Side-chain replacements in a minibinder against Mediator subunit 11

The target, Mediator of RNA polymerase II transcription subunit 11: MTSPTENRLKQLESIENDIANVVLNAGRAVSELSEEKPNEHLTEHYTRQFLKTLEKVEKSLTEQINYLSQVATGQPHEGSSYSAQKDAQMAIHRQDHIKSELNELKTICES

The starting binder, 71 residues long: NWVKLIKFIIKKVSRPLELLEEESKEQKRVVEIHPDIDPEEAEELQSKIDGMYDFYKGLYNYMIYLLAANS

The two are predicted to dock like this:
């Protein structure tokens, strides 16, 4: 039986696992860059995975906060088509954001 | 240069740390407003949120330490 509390704990556990992956990919990117002859493609791969998982963590945490705010104020939780359309727009924006973050890292490394 | 990468990582992880702190505050507010919530369930959720924050802050602080040691 999945109570609201049990569902929240499962979501938090998923976020915790994503945070572990953020840490792992960050560590792997740093470790690779610390090598005498760093593999640029591996470093980029780990950094990309770090950013991707980090963005997922941010989204999931924001959803948790929004839910809590709705519970505290008594506002209804909406599962309407408007919400689904907004989720699609967020996904497109997220991919553009990741590209921008990778370009920023490239600039930092070249400086 | 791994120092530059660490600075980039520190910049990026500050946002989820802020979100975890905000979630902790909102969870406390919900419990305060709804005193009928099962205290064990409330404590379990709060403990999970705060534990995630403490772990992530520990990583953040360690990375700051690494920068200081290598600057």
């Amino acid at each position: 039986m999945t109570s609201p509390t049990e569902n929240r704990l499962k979501q938090l556990e998923s976020i915790e696992n994503d945070i572990a992956n953020v840490v792992l990919n960050a560590g792997r990117a740093v470790s690779e860059l610390s090598e005498e002859k760093p593999n640029e493609h591996l470093t980029e791969h780990y950094t990309r995975q770090f950013l991707k998982t980090l963005e997922k963590v941010e989204k999931s945490l924001t959803e948790q906060i929004n839910y809590l705010s709705q519970v505290a104020t008594g506002q209804p939780h909406e599962g309407s088509s408007y919400s689904a359309q907004k989720d699609a727009q967020m996904a497109i924006h997220r991919q553009d954001h990741i590209k921008s973050e990778l370009n920023e890292l490239k600039t930092i490394c070249e400086s | 240069n791994w120092v530059k990468l660490i600075k980039f990582i520190i910049k990026k992880v500050s946002r989820p740390l802020e979100l975890l702190e905000e979630e902790s505050k909102e969870q406390k507010r919900v419990v305060e407003i709804h005193p009928d919530i099962d205290p064990e369930e409330a404590e379990e959720l709060q403990s999970k949120i705060d534990g995630m924050y403490d772990f992530y802050k520990g990583l953040y602080n360690y990375m700051i330490y690494l920068l200081a040691a290598n600057s």

The site was a long, largely hydrophobic surface on two target helices. Binder helix 1 ran from target Val30 and Leu33 past Phe50 and Leu61 to Ala72, also touching the target's C-terminal region. Binder helix 2 returned along target Leu9, Leu12, Ile19 and Val23, with the charged Arg8 and Glu16 close by.

All structures and outcomes here came from computation, not from measurement. Each candidate was built on and compared with the best design so far, called the template, and its replacements were kept only if predicted binding improved.

1. Compared with the template, the binder carrying K12E + L59P showed a large loss of predicted affinity. Binder Lys12 had rested on target Phe50 and paired with Glu101, while binder Leu59 had covered target Val23. The candidate could not be placed reliably on the target. Charge repulsion and a proline disrupting helix 2 were both plausible causes, but could not be separated.

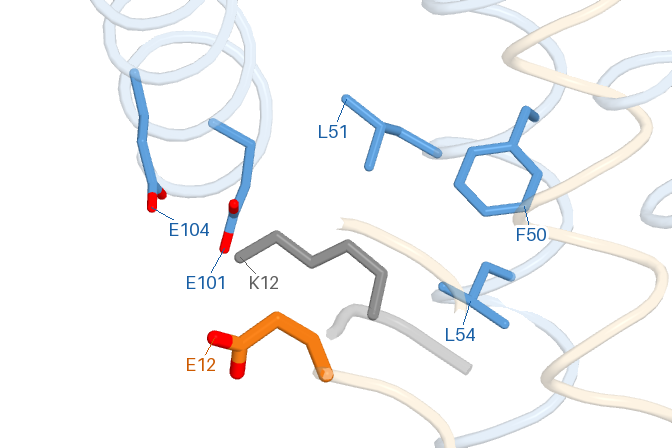
K12E laid onto the template's pose, with the old side chain gray, the new one orange, and target residues including Phe50 and Glu101 blue. In every panel, a dashed line is a polar contact in that particular model; some don't hold up in repeat predictions, and the text doesn't count them.

2. The K12R candidate's computed affinity stayed about level with the template. Arginine preserved the contacts with target Phe50 and Glu101 and added a salt bridge to Glu104. Ion pairs compete with water, which may explain why another one brought no clear benefit.

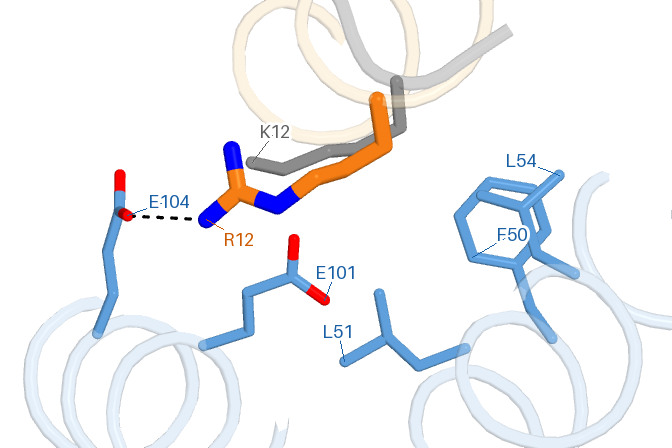
K12R beside target Phe50, Glu101 and Glu104.

3. Swapping in Y56E left an about equally good binder in the prediction. Glutamate touched target Ile19 just as tyrosine had, suggesting that the aromatic ring offered little net advantage there.

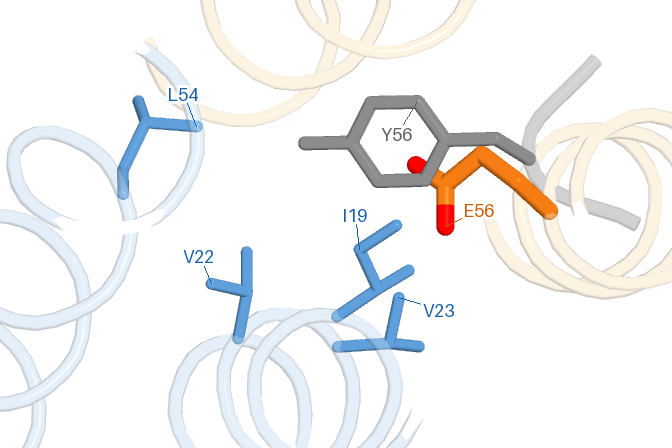
Y56E with target Ile19, Val22, Val23 and Leu54.

4. It seemed that K12A + E23L left predicted affinity about where it was. Binder Ala12 still met target Phe50, and binder Leu23 still met target Gln64 and Ile65, but the salt bridges to target Glu101 and Arg8 disappeared. Either those pairs mattered little or new contacts, such as binder Phe8 against target Phe50, compensated.

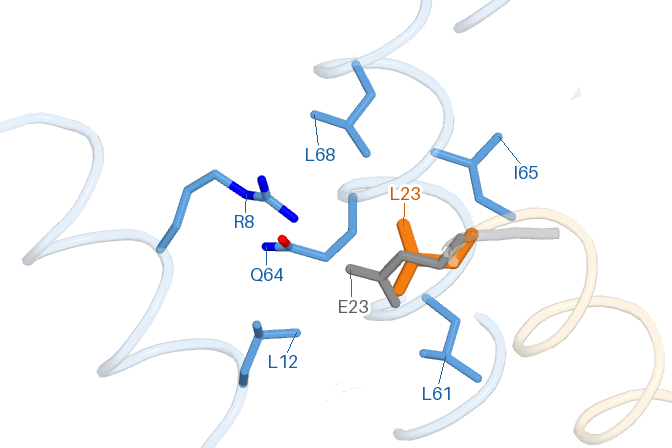
E23L near target Arg8, Gln64 and Ile65.

5. The V30W candidate was expected to show weaker binding than the template. Binder Val30 had fitted against target Leu68, Val71 and Ala72, and tryptophan lost the Ala72 contact. The indole was probably too bulky for this patch, and some distant helix 1 contacts also lapsed.

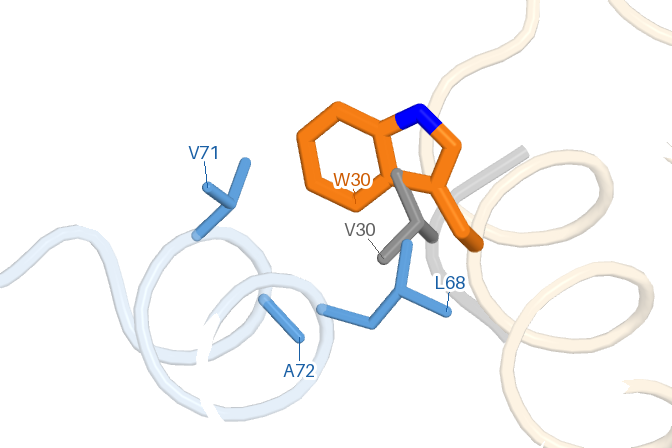
V30W against target Leu68, Val71 and Ala72.

6. Edited by L20R, the binder was predicted to bind far less strongly. Binder Leu20 had lain against target Leu61 in the middle of the interface, and with arginine no dependable complex emerged. The likely reason was the cost of pushing a long, charged side chain into hydrophobic surroundings.

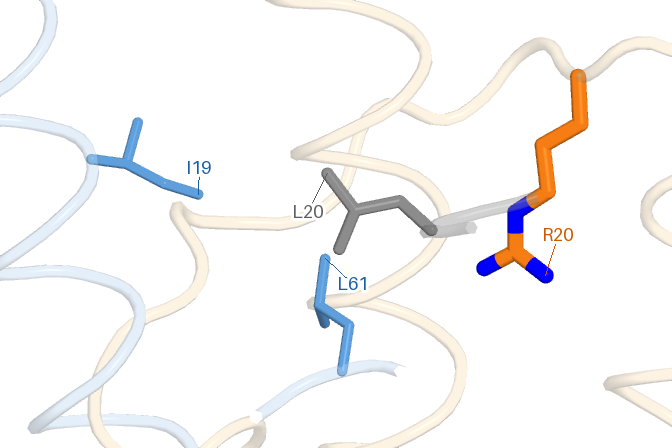
L20R superimposed on the template's pose, with target Ile19 and Leu61.

7. Relative to the template, the binder carrying W2L showed a gain in predicted affinity. At the start of helix 1, tryptophan had spanned target Val30, Leu33 and Ser34, whereas leucine touched only Val30. Contacts alone did not explain the gain, though a smaller side chain may have let the helices settle more comfortably. This candidate became the template.

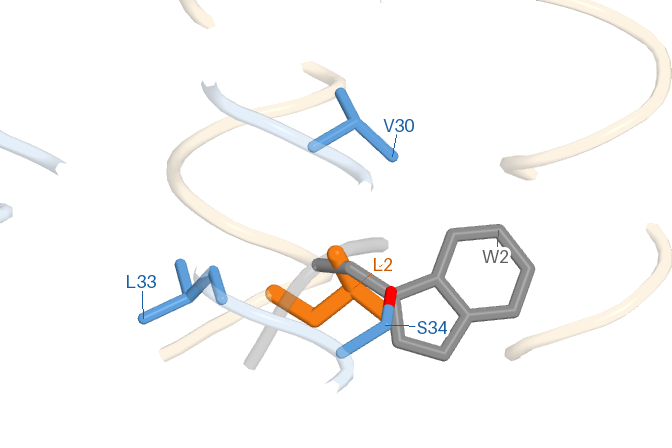
W2L next to target Val30, Leu33 and Ser34.

8. The K48Q candidate's modelled affinity sank below that of the template. Both side chains leaned on target Leu12, but lysine's salt bridge to target Glu16 became a hydrogen bond from a neutral amide. The positive charge appeared to matter here, perhaps because neighbouring hydrophobic residues partly sheltered the pair from water.

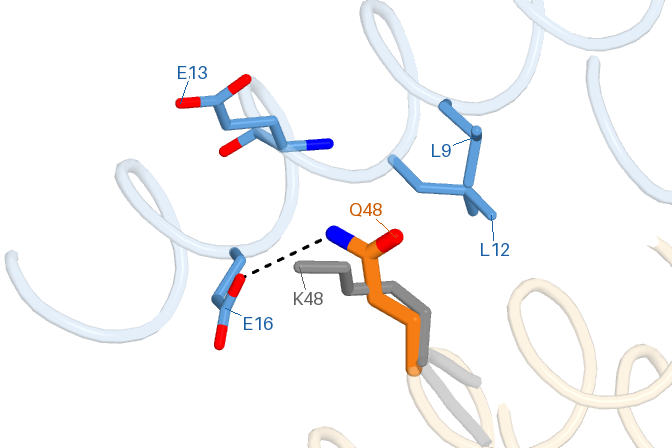
K48Q among target Leu9, Leu12, Glu13 and Glu16.

9. Putting in I33H left predicted binding essentially as good as before. Binder Ile33, at the end of helix 1, had contacted target Ala72, which histidine only grazed. This peripheral contact evidently contributed little.

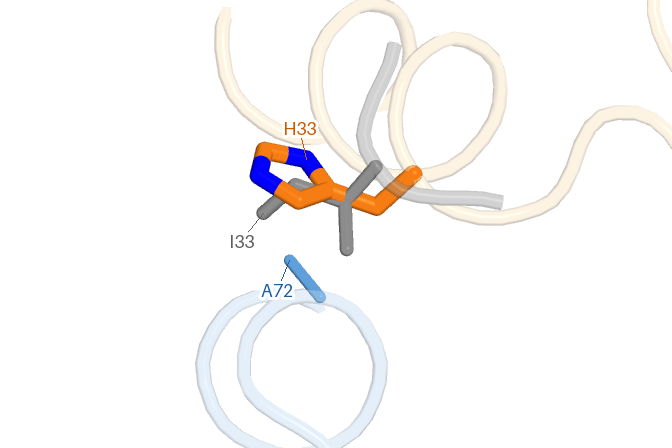
I33H beside target Ala72.

10. By computation, Q27L left affinity much lower. Binder Gln27 had made a hydrogen bond to target Arg8, and leucine traded it for nonpolar contact with target Leu68. Leucine cannot accept a hydrogen bond, so the arginine probably lost a partner that extra packing could not replace.

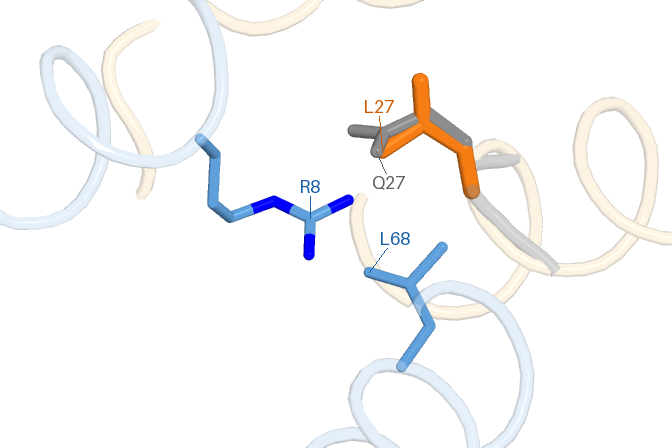
Q27L with target Arg8 and Leu68.

11. The V30T candidate was expected to bind on par with the template. Threonine only brushed target Leu68, Val71 and Ala72, where valine had sat more closely. Since threonine shares valine's branched shape, the contrast with tryptophan suggested that size mattered more here than strict hydrophobicity.

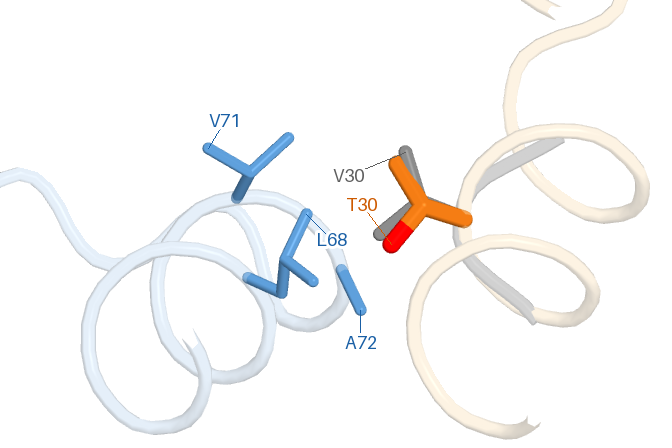
V30T facing target Leu68, Val71 and Ala72.

12. With I49K, the binder was predicted to hold the target far less strongly. Binder Ile49 in helix 2 had pressed against target Leu12, and the lysine candidate had no trustworthy bound arrangement. As at binder position 20, burying a charge was the probable penalty, possibly worsened by nearby target Arg8.

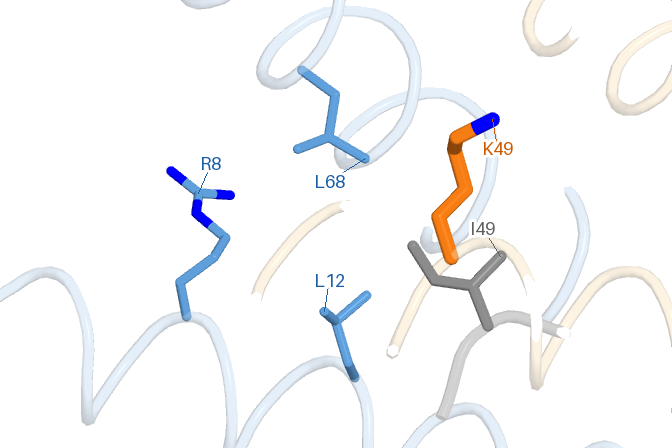
I49K laid onto the template's pose, with target Arg8, Leu12 and Leu68.

13. Against the template that now included W2L, the binder carrying K12R showed no real change in computed affinity. Arginine kept lysine's contacts with target Phe50, Leu51 and Glu101, reached Leu54, and added salt bridges to Glu55 and Glu58. Once again, more ion pairs at this position seemed to buy nothing.

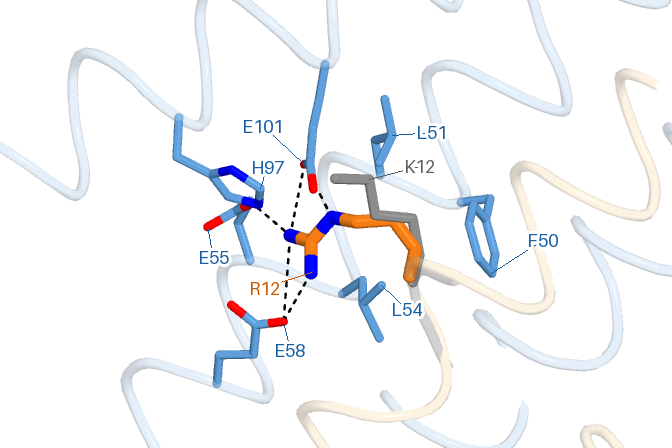
K12R amid target Phe50, Leu51, Leu54, Glu55, Glu58 and Glu101.

14. The L2M + R15H candidate's predicted affinity remained roughly level with the template. Binder Met2 extended beyond target Val30 to Leu33 and Ser34, while binder His15 hydrogen-bonded to target Glu58, which arginine had simply lain against. Both replacements may have been neutral, or their effects may have cancelled.

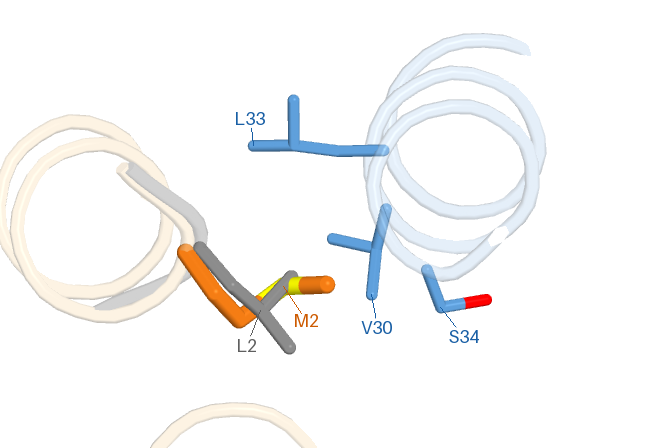
L2M alongside target Val30, Leu33 and Ser34.

15. Swapping in R29K + L59F gave a stronger binder in the prediction. Binder position 29 hardly reached target Ala72 with either side chain, while binder Phe59 took over leucine's contacts with target Val23 and Ala26. A broader ring covering those small residues was the likelier explanation, but neither replacement was tested alone. Both passed into the template.

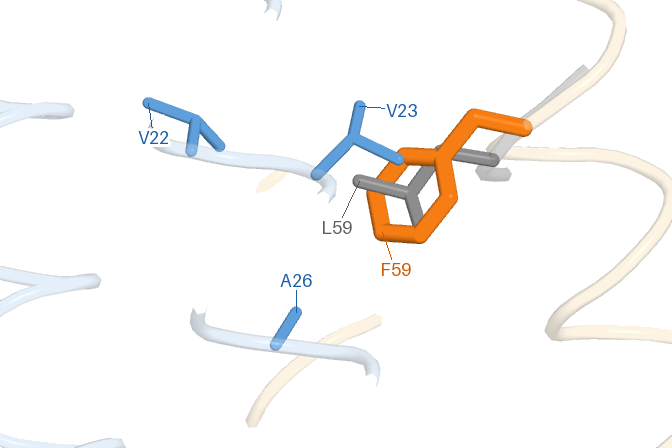
L59F over target Val22, Val23 and Ala26.

16. It appeared that K11R left modelled affinity about where it was. Lysine and arginine each formed a salt bridge with target Glu104, so the chemistry at this spot scarcely changed.

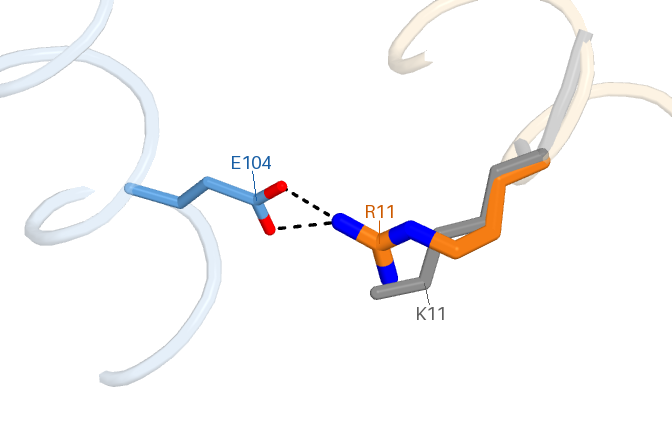
K11R opposite target Glu104.

17. The Y56L candidate was expected to show stronger binding than the template. Leucine contacted target Ile19, as tyrosine and glutamate had, so no new partner accounted for the gain. A compact, wholly nonpolar side chain may have suited this patch better than either residue with a polar tip. The template took on Y56L.

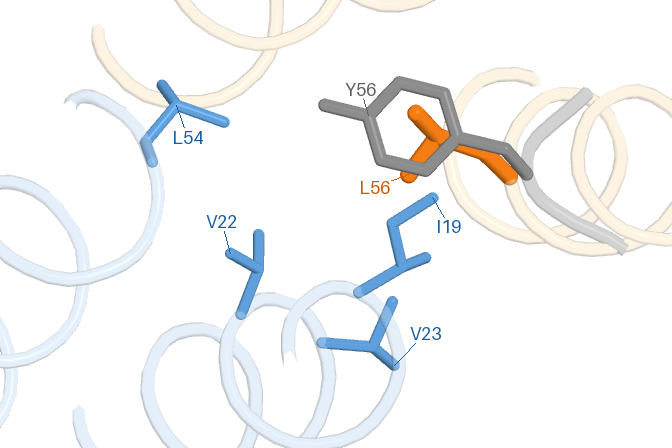
Y56L near target Ile19, Val22, Val23 and Leu54.

18. Edited by E26L, the binder was predicted to bind about as strongly as before. Leucine retained glutamate's contact with target Leu68 and also reached Ile65. The position may have been too exposed for the added hydrophobic contact to count.

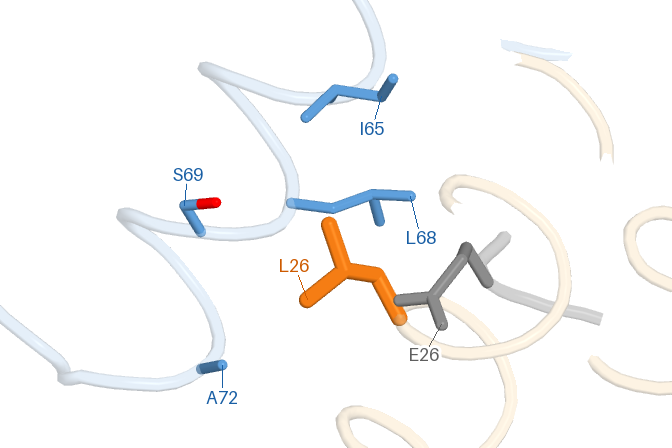
E26L with target Ile65, Leu68, Ser69 and Ala72.

19. In comparison to the template, the binder carrying P35N + F59S showed a large loss of predicted affinity. Binder Pro35 had sat in the loop without lasting target contact, whereas binder Phe59 had covered target Val23 and Ala26. No convincing complex was obtained. Replacing that hydrophobic cover with a small polar serine was the more obvious suspect, although an altered loop could have contributed.

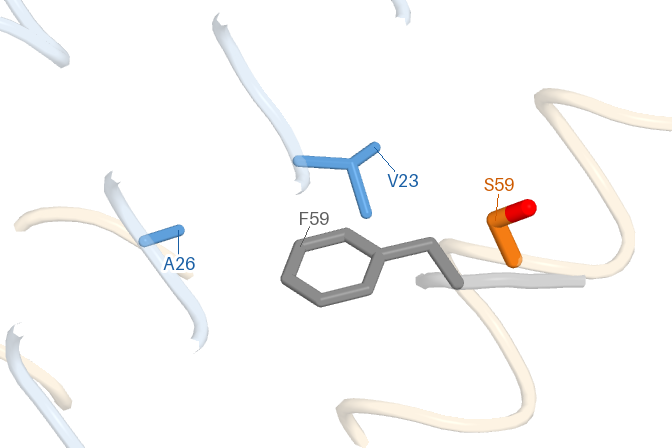
F59S superimposed on the template's pose, with target Val23 and Ala26.

The best design was candidate 17, which carried W2L + R29K + Y56L + L59F and was predicted to bind far better than the starting binder, with a confidently modelled interface.

Its sequence: NLVKLIKFIIKKVSRPLELLEEESKEQKKVVEIHPDIDPEEAEELQSKIDGMYDFLKGFYNYMIYLLAANS

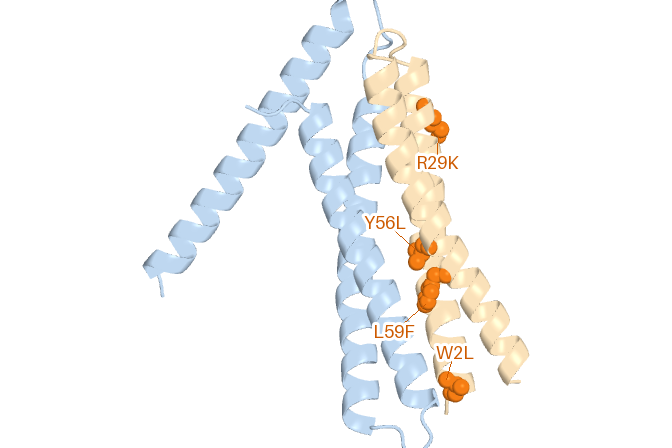
The whole final complex, with the target pale blue, the binder pale orange and the side chains that differ from the start as orange spheres.

Overall, the predictions favored a hydrophobic strip along both binder helices: Leu20 against target Leu61, Ile49 against target Leu12, Leu56 against target Ile19, and probably a large nonpolar residue such as Phe59 over target Val23 and Ala26. They also favored two polar partners on the binder, Gln27 for target Arg8 and a positive Lys48 for target Glu16. Toward the ends of helix 1, modest size did better, with leucine preferred to tryptophan at position 2, and valine or threonine preferred to it at position 30.

The predictions argued against a positive charge at binder position 20 or 49, and against removing the hydrogen bond at 27 or the charge at 48. Proline and serine at 59 also looked risky, though each was tried only alongside another replacement. Extra salt bridges from binder position 12 and extra hydrophobic contact from position 26 brought no predicted gain, so this target seemed to reward well-fitted side chains more than added contacts.